Q: How does an antibody grip a helical surface where tyrosine and leucine side chains lie among arginines, glutamates and amides?

A: It has to cover the greasy parts while giving the polar groups partners to replace the water they lose.

Q: The target is a Fis family transcriptional regulator from Actinomycetes, possibly one domain of it: MPSTLSDSDRTLLDFEARAPRSLGAKEESIRQELGLTPTRYYQRLNLLLESPDALAYAPQLVRRLRALRERG

The starting binder is an antibody Fv, numbered sequentially along each chain: VH: EVQLVQSGAEVKKPGASVKVSCKASGYTLTRYWIHWVRQAPGQGLEWIGGILALFGVAFYRRKFQGRVTMTADTSTSTVYMELSSLRSEDTAVYYCARDGDGEHLALEYWGQGTLVTVSS VL: DVQVTQSPSSLSASVGDRVTITCRSSQSLEDSDGNNYLSWYLHKPGKAPQLLIYEASTRASGVPDRFSGSGSGTDFTLTISSLQPEDFATYYCQQDADDPWTFGQGTKVEIK

Co-folded model of the target and the binder:
């Protein structure tokens, strides 16, 4: 099945999987490594949670994040 | 369809705190940023910060850091902004706003505003 | 912080006039894909702000086509092609290219 994930989408998912636990350290890494503001990073991550291709690429991560939405 | 309904006007003394609510309907609260913007009398619009409930993250403009806390209650679809150590210059109309469809961050949906008056 | 500055601060115009408001940013608002993160809002007393334009030139849903946005990088323009009586308001540009988000100081448009 061909993926519609961009290279930047995969980079973002890979980053989330390995991100620092500290929010401050994560914000710095987002700016330095991805060139994104934290606001735009979380927006893009949130949109990717709806993607079947993101689920196929990083199933454990996407399932965990989706479960957080469902718990409220 | 998308609606943001805010709590009513508040009158506070200097040094007190205020907690303004923003109840969301017509969508799932956790999917979108909620931002807070204020306008003091005779002034322009000023961004305070935003919260994305799914990830439990909130970001604040530096001048408000340490005085503002944004929280969400997903069970009631409500976001709160609490501003402490109030000063007279915090007198303003406070708005909550949501981005459009998540594809862009521009503030497409707005609450009706909450007047907070800080006077001795 | 990225500052955005509007010009003029106020203007008076007649119904039917073409109105132009400019917004200048202290840093480029353009990302590497060419997106320009500049929005325009209309704000009337006693009302919530209304989004007019996002990403420099895209009209928000339900906004009349007399409103248009243009520009890139650091220089942006809102144009109202034929001013209507309901268009008297204060207009704000706003950048979301960098945190914190910042608004211009506003442009008050008065109908004469």
């Amino acid at each position: 099945m061909p993926s519609t994930l961009s290279d930047s989408d995969r980079t973002l998912l890979d980053f989330e999987a390995r991100a620092p636990r500290s929010l401050g350290a994560k914000e710095e890494s987002i700016r330095q490594e991805l060139g994104l503001t934290p606001t735009r990073y979380y927006q893009r991550l949130n949109l990717l949670l709806e993607s079947p291709d993101a689920l196929a690429y990083a199933p454990q991560l996407v399932r965990r994040l989706r479960a957080l939405r469902e718990r409220g | 369809e998308v609606q943001l309904v805010q709590s009513g006007a508040e009158v506070k003394k200097p040094g007190a705190s205020v907690k303004v609510s923003c109840k969301a309907s017509g969508y799932t609260l956790t999917r979108y940023w909620i931002h807070w913007v204020r306008q003091a009398p005779g002034q322009g619009l000023e961004w305070i910060g935003g919260i994305l409930a799914l990830f439990g993250v909130a970001f604040y403009r530096r001048k408000f850091q340490g005085r503002v806390t944004m929280t969400a209650d997903t069970s009631t679809s409500t976001v709160y902004m609490e501003l402490s150590s109030l000063r007279s210059e915090d007198t303003a109309v406070y708005y909550c706003a949501r981005d459009g469809d998540g594809e862009h961050l521009a503030l497409e949906y707005w609450g009706q505003g909450t007047l907070v008056t800080v006077s001795s | 912080d990225v500052q955005v500055t509007q010009s003029p601060s106020s203007l008076s115009a007649s119904v039917g006039d073409r109105v132009t408001i400019t917004c200048r940013s202290s840093q480029s608002l353009e990302d590497s894909d060419g997106n320009n993160y500049l929005s325009w809002y209309l704000h009337k007393p006693g009302k919530a702000p209304q989004l007019l334009i996002y990403e420099a030139s895209t009209r928000a849903s339900g906004v009349p086509d007399r409103f248009s946005g243009s520009g890139s990088g650091t220089d942006f323009t809102l144009t109202i092609s034929s001013l209507q009586p309901e268009d008297f308001a204060t207009y704000y540009c706003q950048q979301d290219a960098d945190d914190p988000w910042t608004f211009g100081q506003g442009t008050k448009v008065e109908i004469k």

What do the comparisons rest on?

A: The structures and their effects on binding are all computed, not measured. Each design is made from the best so far, called the template, and compared with it.

Q: Were the binder to carry heavy H35V, how would it fare?

A: Likely better than the template, so the change is kept. This CDR-H1 histidine only grazes target T39, and valine makes no lasting contact. Light D99 also loses its salt bridge to target R31, so the contacts do not explain the gain.

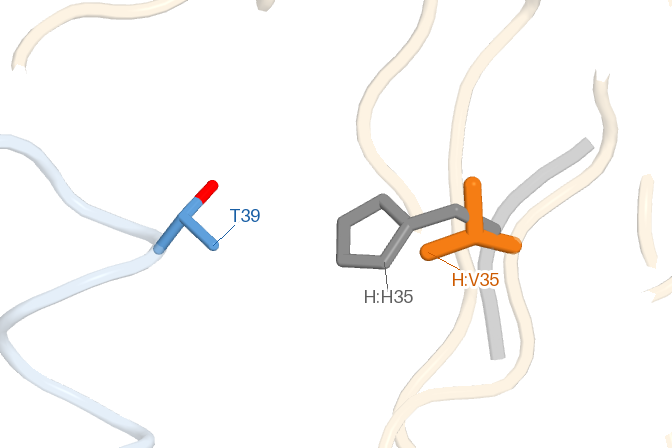
Heavy H35V beside target T39, with the old side chain gray, the new one orange and target residues blue. The close-ups each come from a single predicted structure, whose polar contacts are dashed; a bond that most other predictions lack is treated as absent in the text.

Q: With heavy Y32K and G56D, does the binder become less sticky?

A: No, it is predicted to be stickier, and both changes carry forward. In CDR-H1, lysine brushes target N46 where tyrosine has no steady partner. Position 56 in CDR-H2 engages nothing either way, and heavy G102 loses a backbone hydrogen bond to target Q43. The cause is unclear, and this pair alone cannot divide the credit.

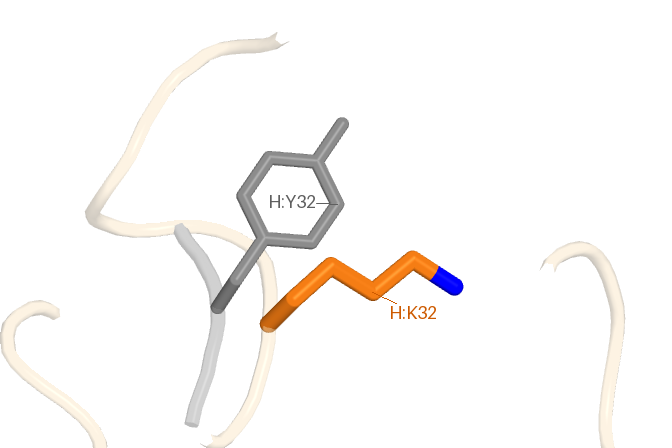
Heavy Y32K, with no target residue near enough to draw.

Q: Are heavy E103L and light D96W likely to strengthen binding?

A: No, they probably weaken it greatly, and the template stands. In CDR-H3, leucine still rests on target L47 but lacks the glutamate's backbone hydrogen bond to Q43. In CDR-L3, aspartate holds target R40 by a salt bridge and a backbone hydrogen bond, while tryptophan hardly reaches it. Light A97 gains a backbone bond to that arginine, but removing two acids near a basic surface plausibly costs more.

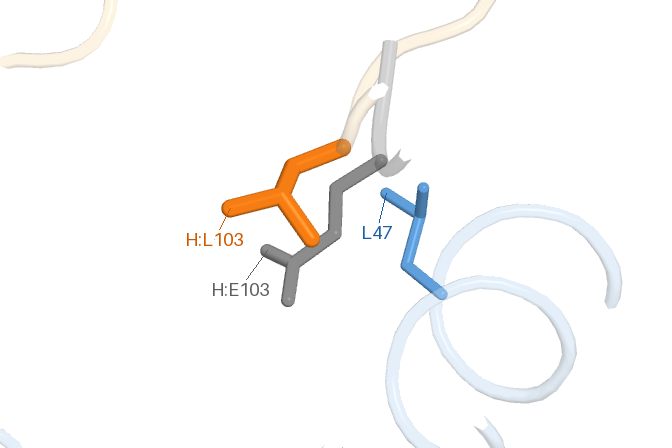
Heavy E103L and target L47, with the old binder laid onto the new pose.

Q: Do heavy R31Y and light Y37W leave binding better or worse?

A: Worse, by prediction, so neither is kept. Tyrosine in CDR-H1 retains the backbone hydrogen bond to target N46 and leans on R69, but gives up the arginine's salt bridge to E50. Tryptophan in CDR-L1 still lies against target R40, without the tyrosine's hydrogen bond to R44. Either polar loss could matter.

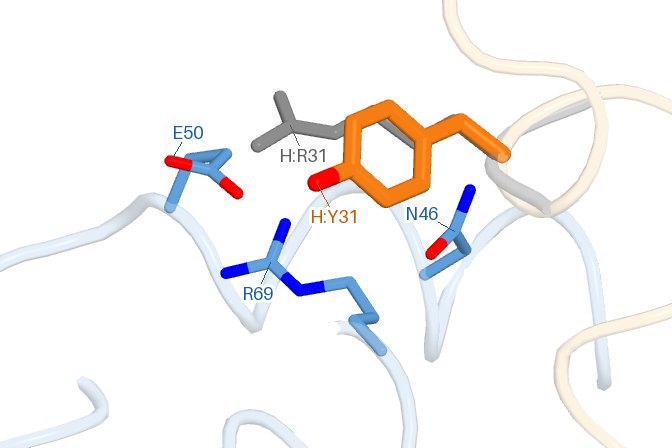
Heavy R31Y with target N46, E50 and R69.

Q: How would the binder fare with heavy L29F?

A: Likely better, and this becomes the template. Neither side chain at this CDR-H1 position holds the target. However, heavy R31 gains hydrogen bonds to target N46 and heavy L54 settles against that same residue, while heavy T74 lets go of target G72. The larger ring may help indirectly by adjusting the loop.

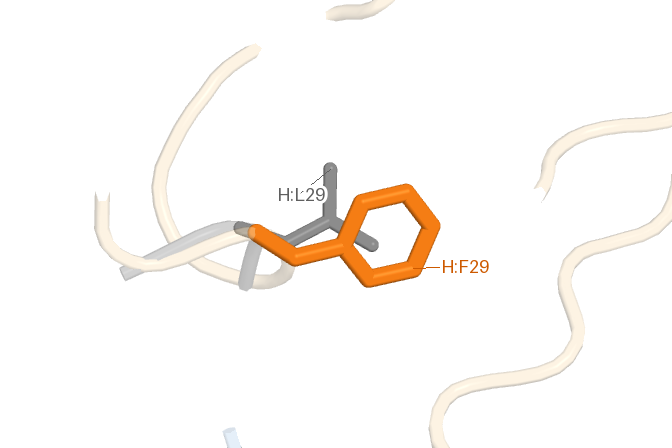
Heavy L29F, with no target residue within drawing range.

Q: Do heavy K32Y and V35H make it less sticky?

A: Yes, far less sticky in the model, so the template stays. Position 32 has no steady contact before or after, and the restored histidine just brushes target T39. Although some contacts appear elsewhere, heavy R31 loses hydrogen bonds to target N46, and heavy W33 loses its bond to the target T39 backbone.

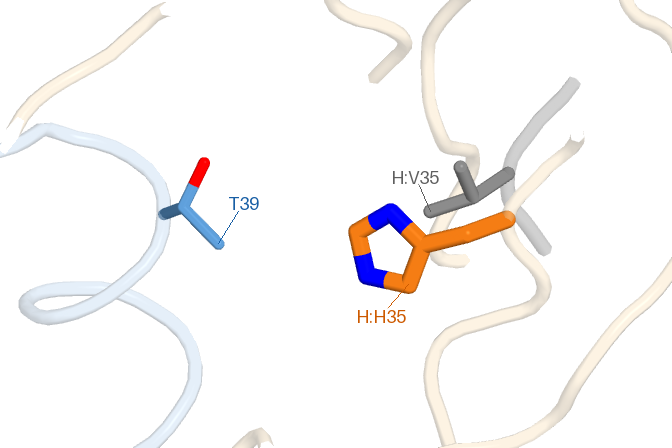
Heavy V35H next to target T39.

Q: Is heavy K32Y alone likely to strengthen binding?

A: No, it probably weakens it greatly, so lysine stays. This reversal is thus damaging even without the histidine. Neither residue grips the target, yet with tyrosine, heavy W33 loses its hydrogen bond to target T39 and heavy L54 leaves target N46. Lysine may help position the contacting residues around it.

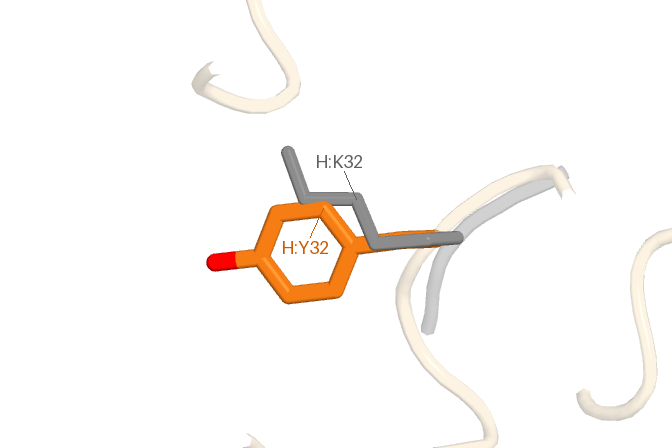
Heavy K32Y, with no target residue close enough to show.

Q: Is binding better or worse with light Y37W alone?

A: It is expected to be worse, and tyrosine remains. Both rings lie against target R40, and this template has no bond from that tyrosine to target R44, so local contacts do not explain the drop. Farther away, heavy R31 loses hydrogen bonds to target N46, perhaps because the bulkier ring shifts the fit.

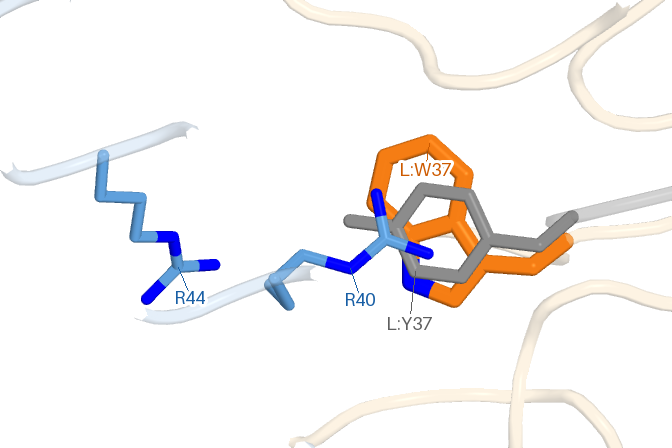
Light Y37W with target R40 and R44.

Q: Were the binder to carry only heavy R31Y, how would it compare?

A: Likely far worse, so arginine is retained. It forms a salt bridge with target E50 and hydrogen bonds with both the side chain and backbone of N46. Tyrosine keeps its own backbone bond to target N46 and engages R69, but loses the rest. That network seems to outweigh the arginine's unfavorable closeness to the positive target R69.

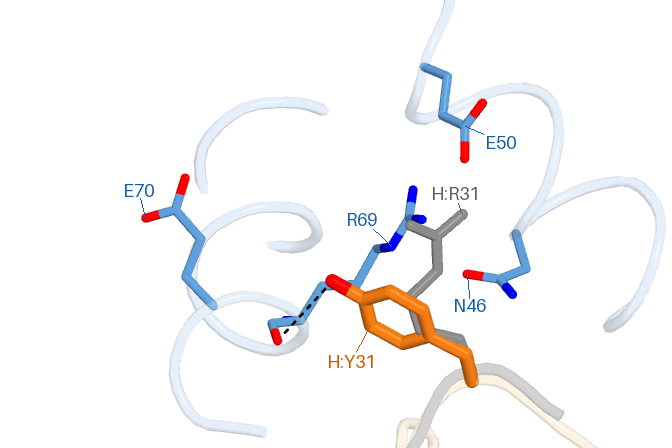
Heavy R31Y among target N46, E50, R69 and E70.

Q: With heavy F55L and light D98Y, does stickiness fall?

A: Yes, it is predicted to fall sharply, and both are dropped. Phenylalanine in CDR-H2 spans target Y42, L45 and N46, while the smaller leucine reaches only Y42. Light position 98 in CDR-L3 skims target T37 either way. Poorer coverage of the hydrophobic patch is a reasonable suspect, though the changes are not separated.

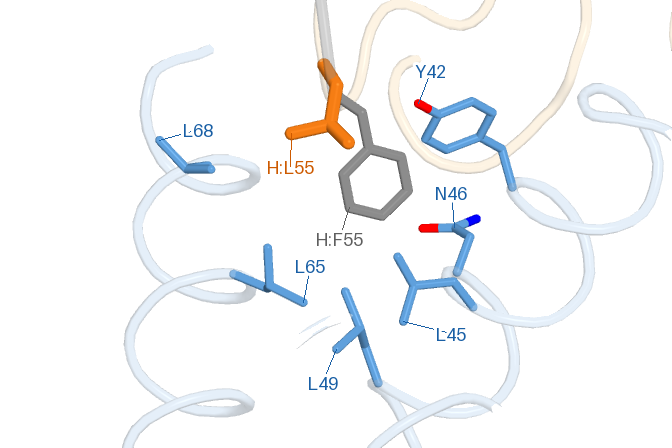
Heavy F55L facing target Y42, L45, N46, L49, L65 and L68.

Q: Is light D99T likely to tighten binding?

A: No, it probably weakens it, and aspartate stays. This CDR-L3 residue sits against target T37 and hydrogen bonds to T39, whereas threonine only grazes target R31 and T39. Some heavy chain contacts also disappear. The carboxylate may suit this polar edge better than a branched, neutral side chain.

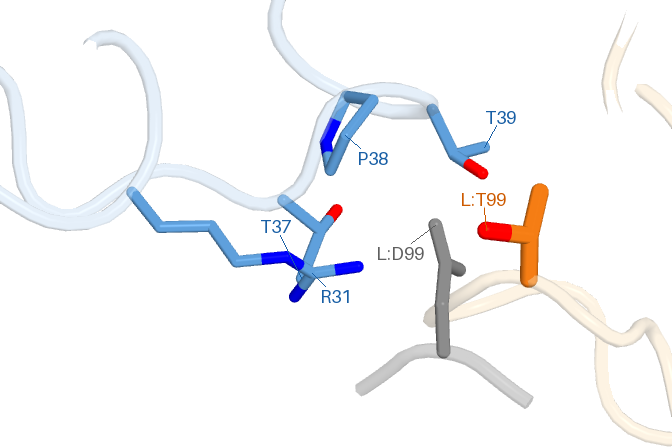
Light D99T near target R31, T37, P38 and T39.

Q: Tell me whether heavy W33Y with H104T binds better or worse.

A: Worse in the prediction, leaving the template unchanged. Tyrosine in CDR-H1 touches target T39 and Q43 but lacks the tryptophan's hydrogen bond to the T39 backbone. Threonine in CDR-H3 loses the histidine's faint contact with target Q43. Other residues gain bonds to that glutamine, while contacts with target N46 thin out. Either change could be responsible.

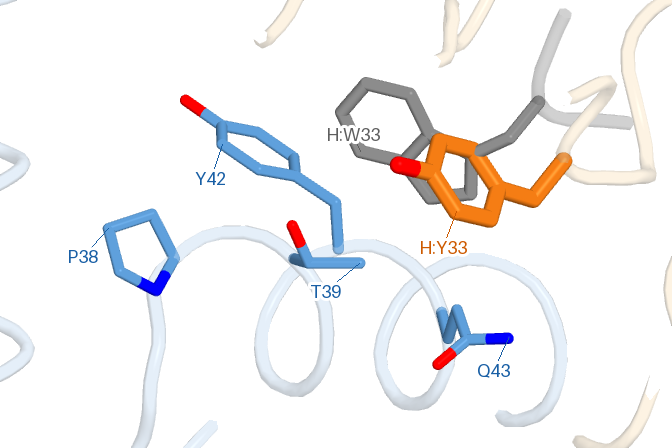
Heavy W33Y with target P38, T39, Y42 and Q43.

Q: How would heavy W33Y fare alongside heavy V57L?

A: Likely worse than the template, so neither is adopted. Here tyrosine keeps the bond to the target T39 backbone, and leucine in CDR-H2 adds target L23 to the valine's contact with Y42. That backbone bond therefore cannot explain both tyrosine designs. In both, heavy R31 and L54 lose contacts with target N46, which may matter more.

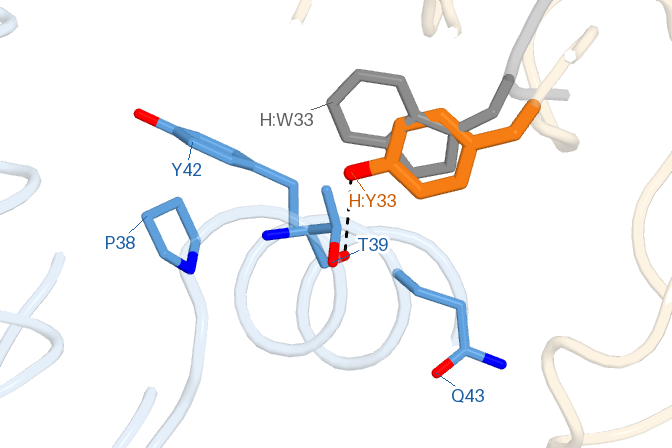
Heavy W33Y beside target P38, T39, Y42 and Q43.

Q: Do heavy W33S and L54Y make the binder less sticky?

A: Yes, it is modelled as much less sticky, and both are discarded. Serine loses the tryptophan's packing and hydrogen bond at target T39. Tyrosine in CDR-H2 keeps the leucine's contacts with target L68 and R69 and bonds to the R69 backbone, but leaves N46. Removing the large ring plausibly opens a gap, though its share is not isolated.

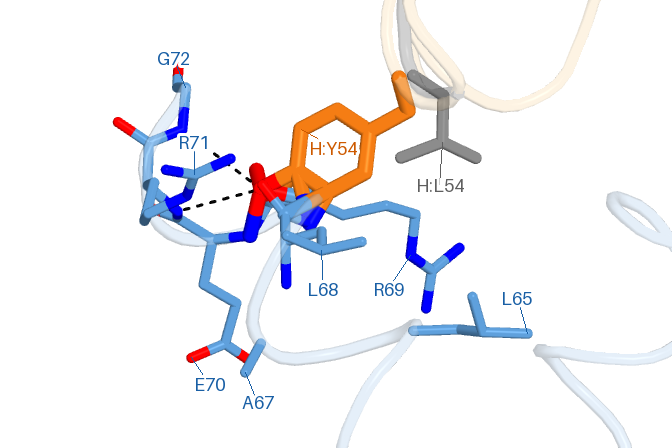
Heavy L54Y near target L65 and the stretch from A67 to G72.

Q: Are heavy V35H and heavy D99T likely to strengthen binding?

A: Yes, likely, and both are kept. Histidine again grazes target T39, while position 99 in CDR-H3 has no steady contact in either form. Around them, heavy W33 and G102 gain hydrogen bonds to target Q43, and heavy E103 gains a salt bridge to target R44, as several contacts with target T39 go. That exchange may explain the gain. Since valine is favored earlier, the preference at heavy 35 may depend on its neighbors.

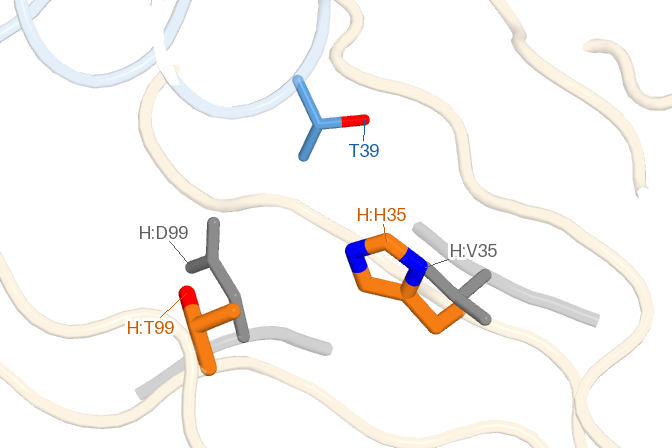
Heavy V35H and heavy D99T with target T39.

Q: Which design ranks highest overall?

A: That one, which is predicted to bind far better than the start. It differs by heavy L29F, Y32K, G56D and D99T: VH: EVQLVQSGAEVKKPGASVKVSCKASGYTFTRKWIHWVRQAPGQGLEWIGGILALFDVAFYRRKFQGRVTMTADTSTSTVYMELSSLRSEDTAVYYCARTGDGEHLALEYWGQGTLVTVSS VL: DVQVTQSPSSLSASVGDRVTITCRSSQSLEDSDGNNYLSWYLHKPGKAPQLLIYEASTRASGVPDRFSGSGSGTDFTLTISSLQPEDFATYYCQQDADDPWTFGQGTKVEIK

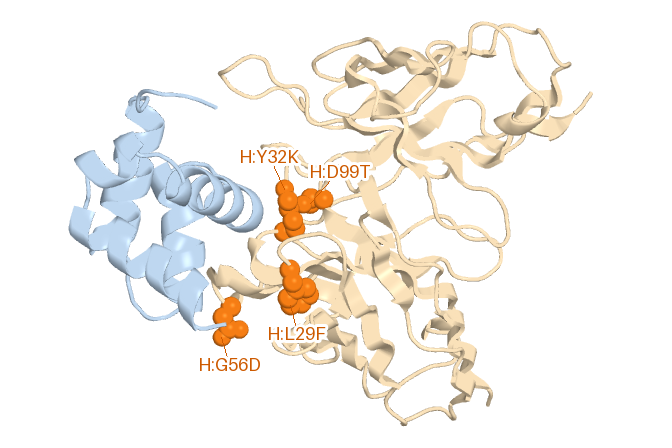
The whole final complex, with the target pale blue, the binder pale orange and side chains that differ from the start as orange spheres.

Q: What does this target want from a binder?

A: The predictions favor hydrophobic cover from heavy L52, L54, F55, V57 and F59 over target Y42 and nearby leucines, with tryptophan at heavy 33 beside target T39 and Q43. Around that core they favor matched charges: heavy R31 for target E50, also bonding to N46; light D96 for target R40; heavy E103 and light D31 for target R44; and light D99 for target R31.

Behind the contacts, they favor phenylalanine at heavy 29 and lysine at heavy 32, with heavy H35 and T99 supported as a pair. They disfavor tyrosine at heavy 31 or 32, tryptophan at light 37 and threonine at light 99. Paired changes also argue, less directly, against shrinking heavy W33 or F55, or replacing the acids that face the target's arginines with hydrophobic side chains.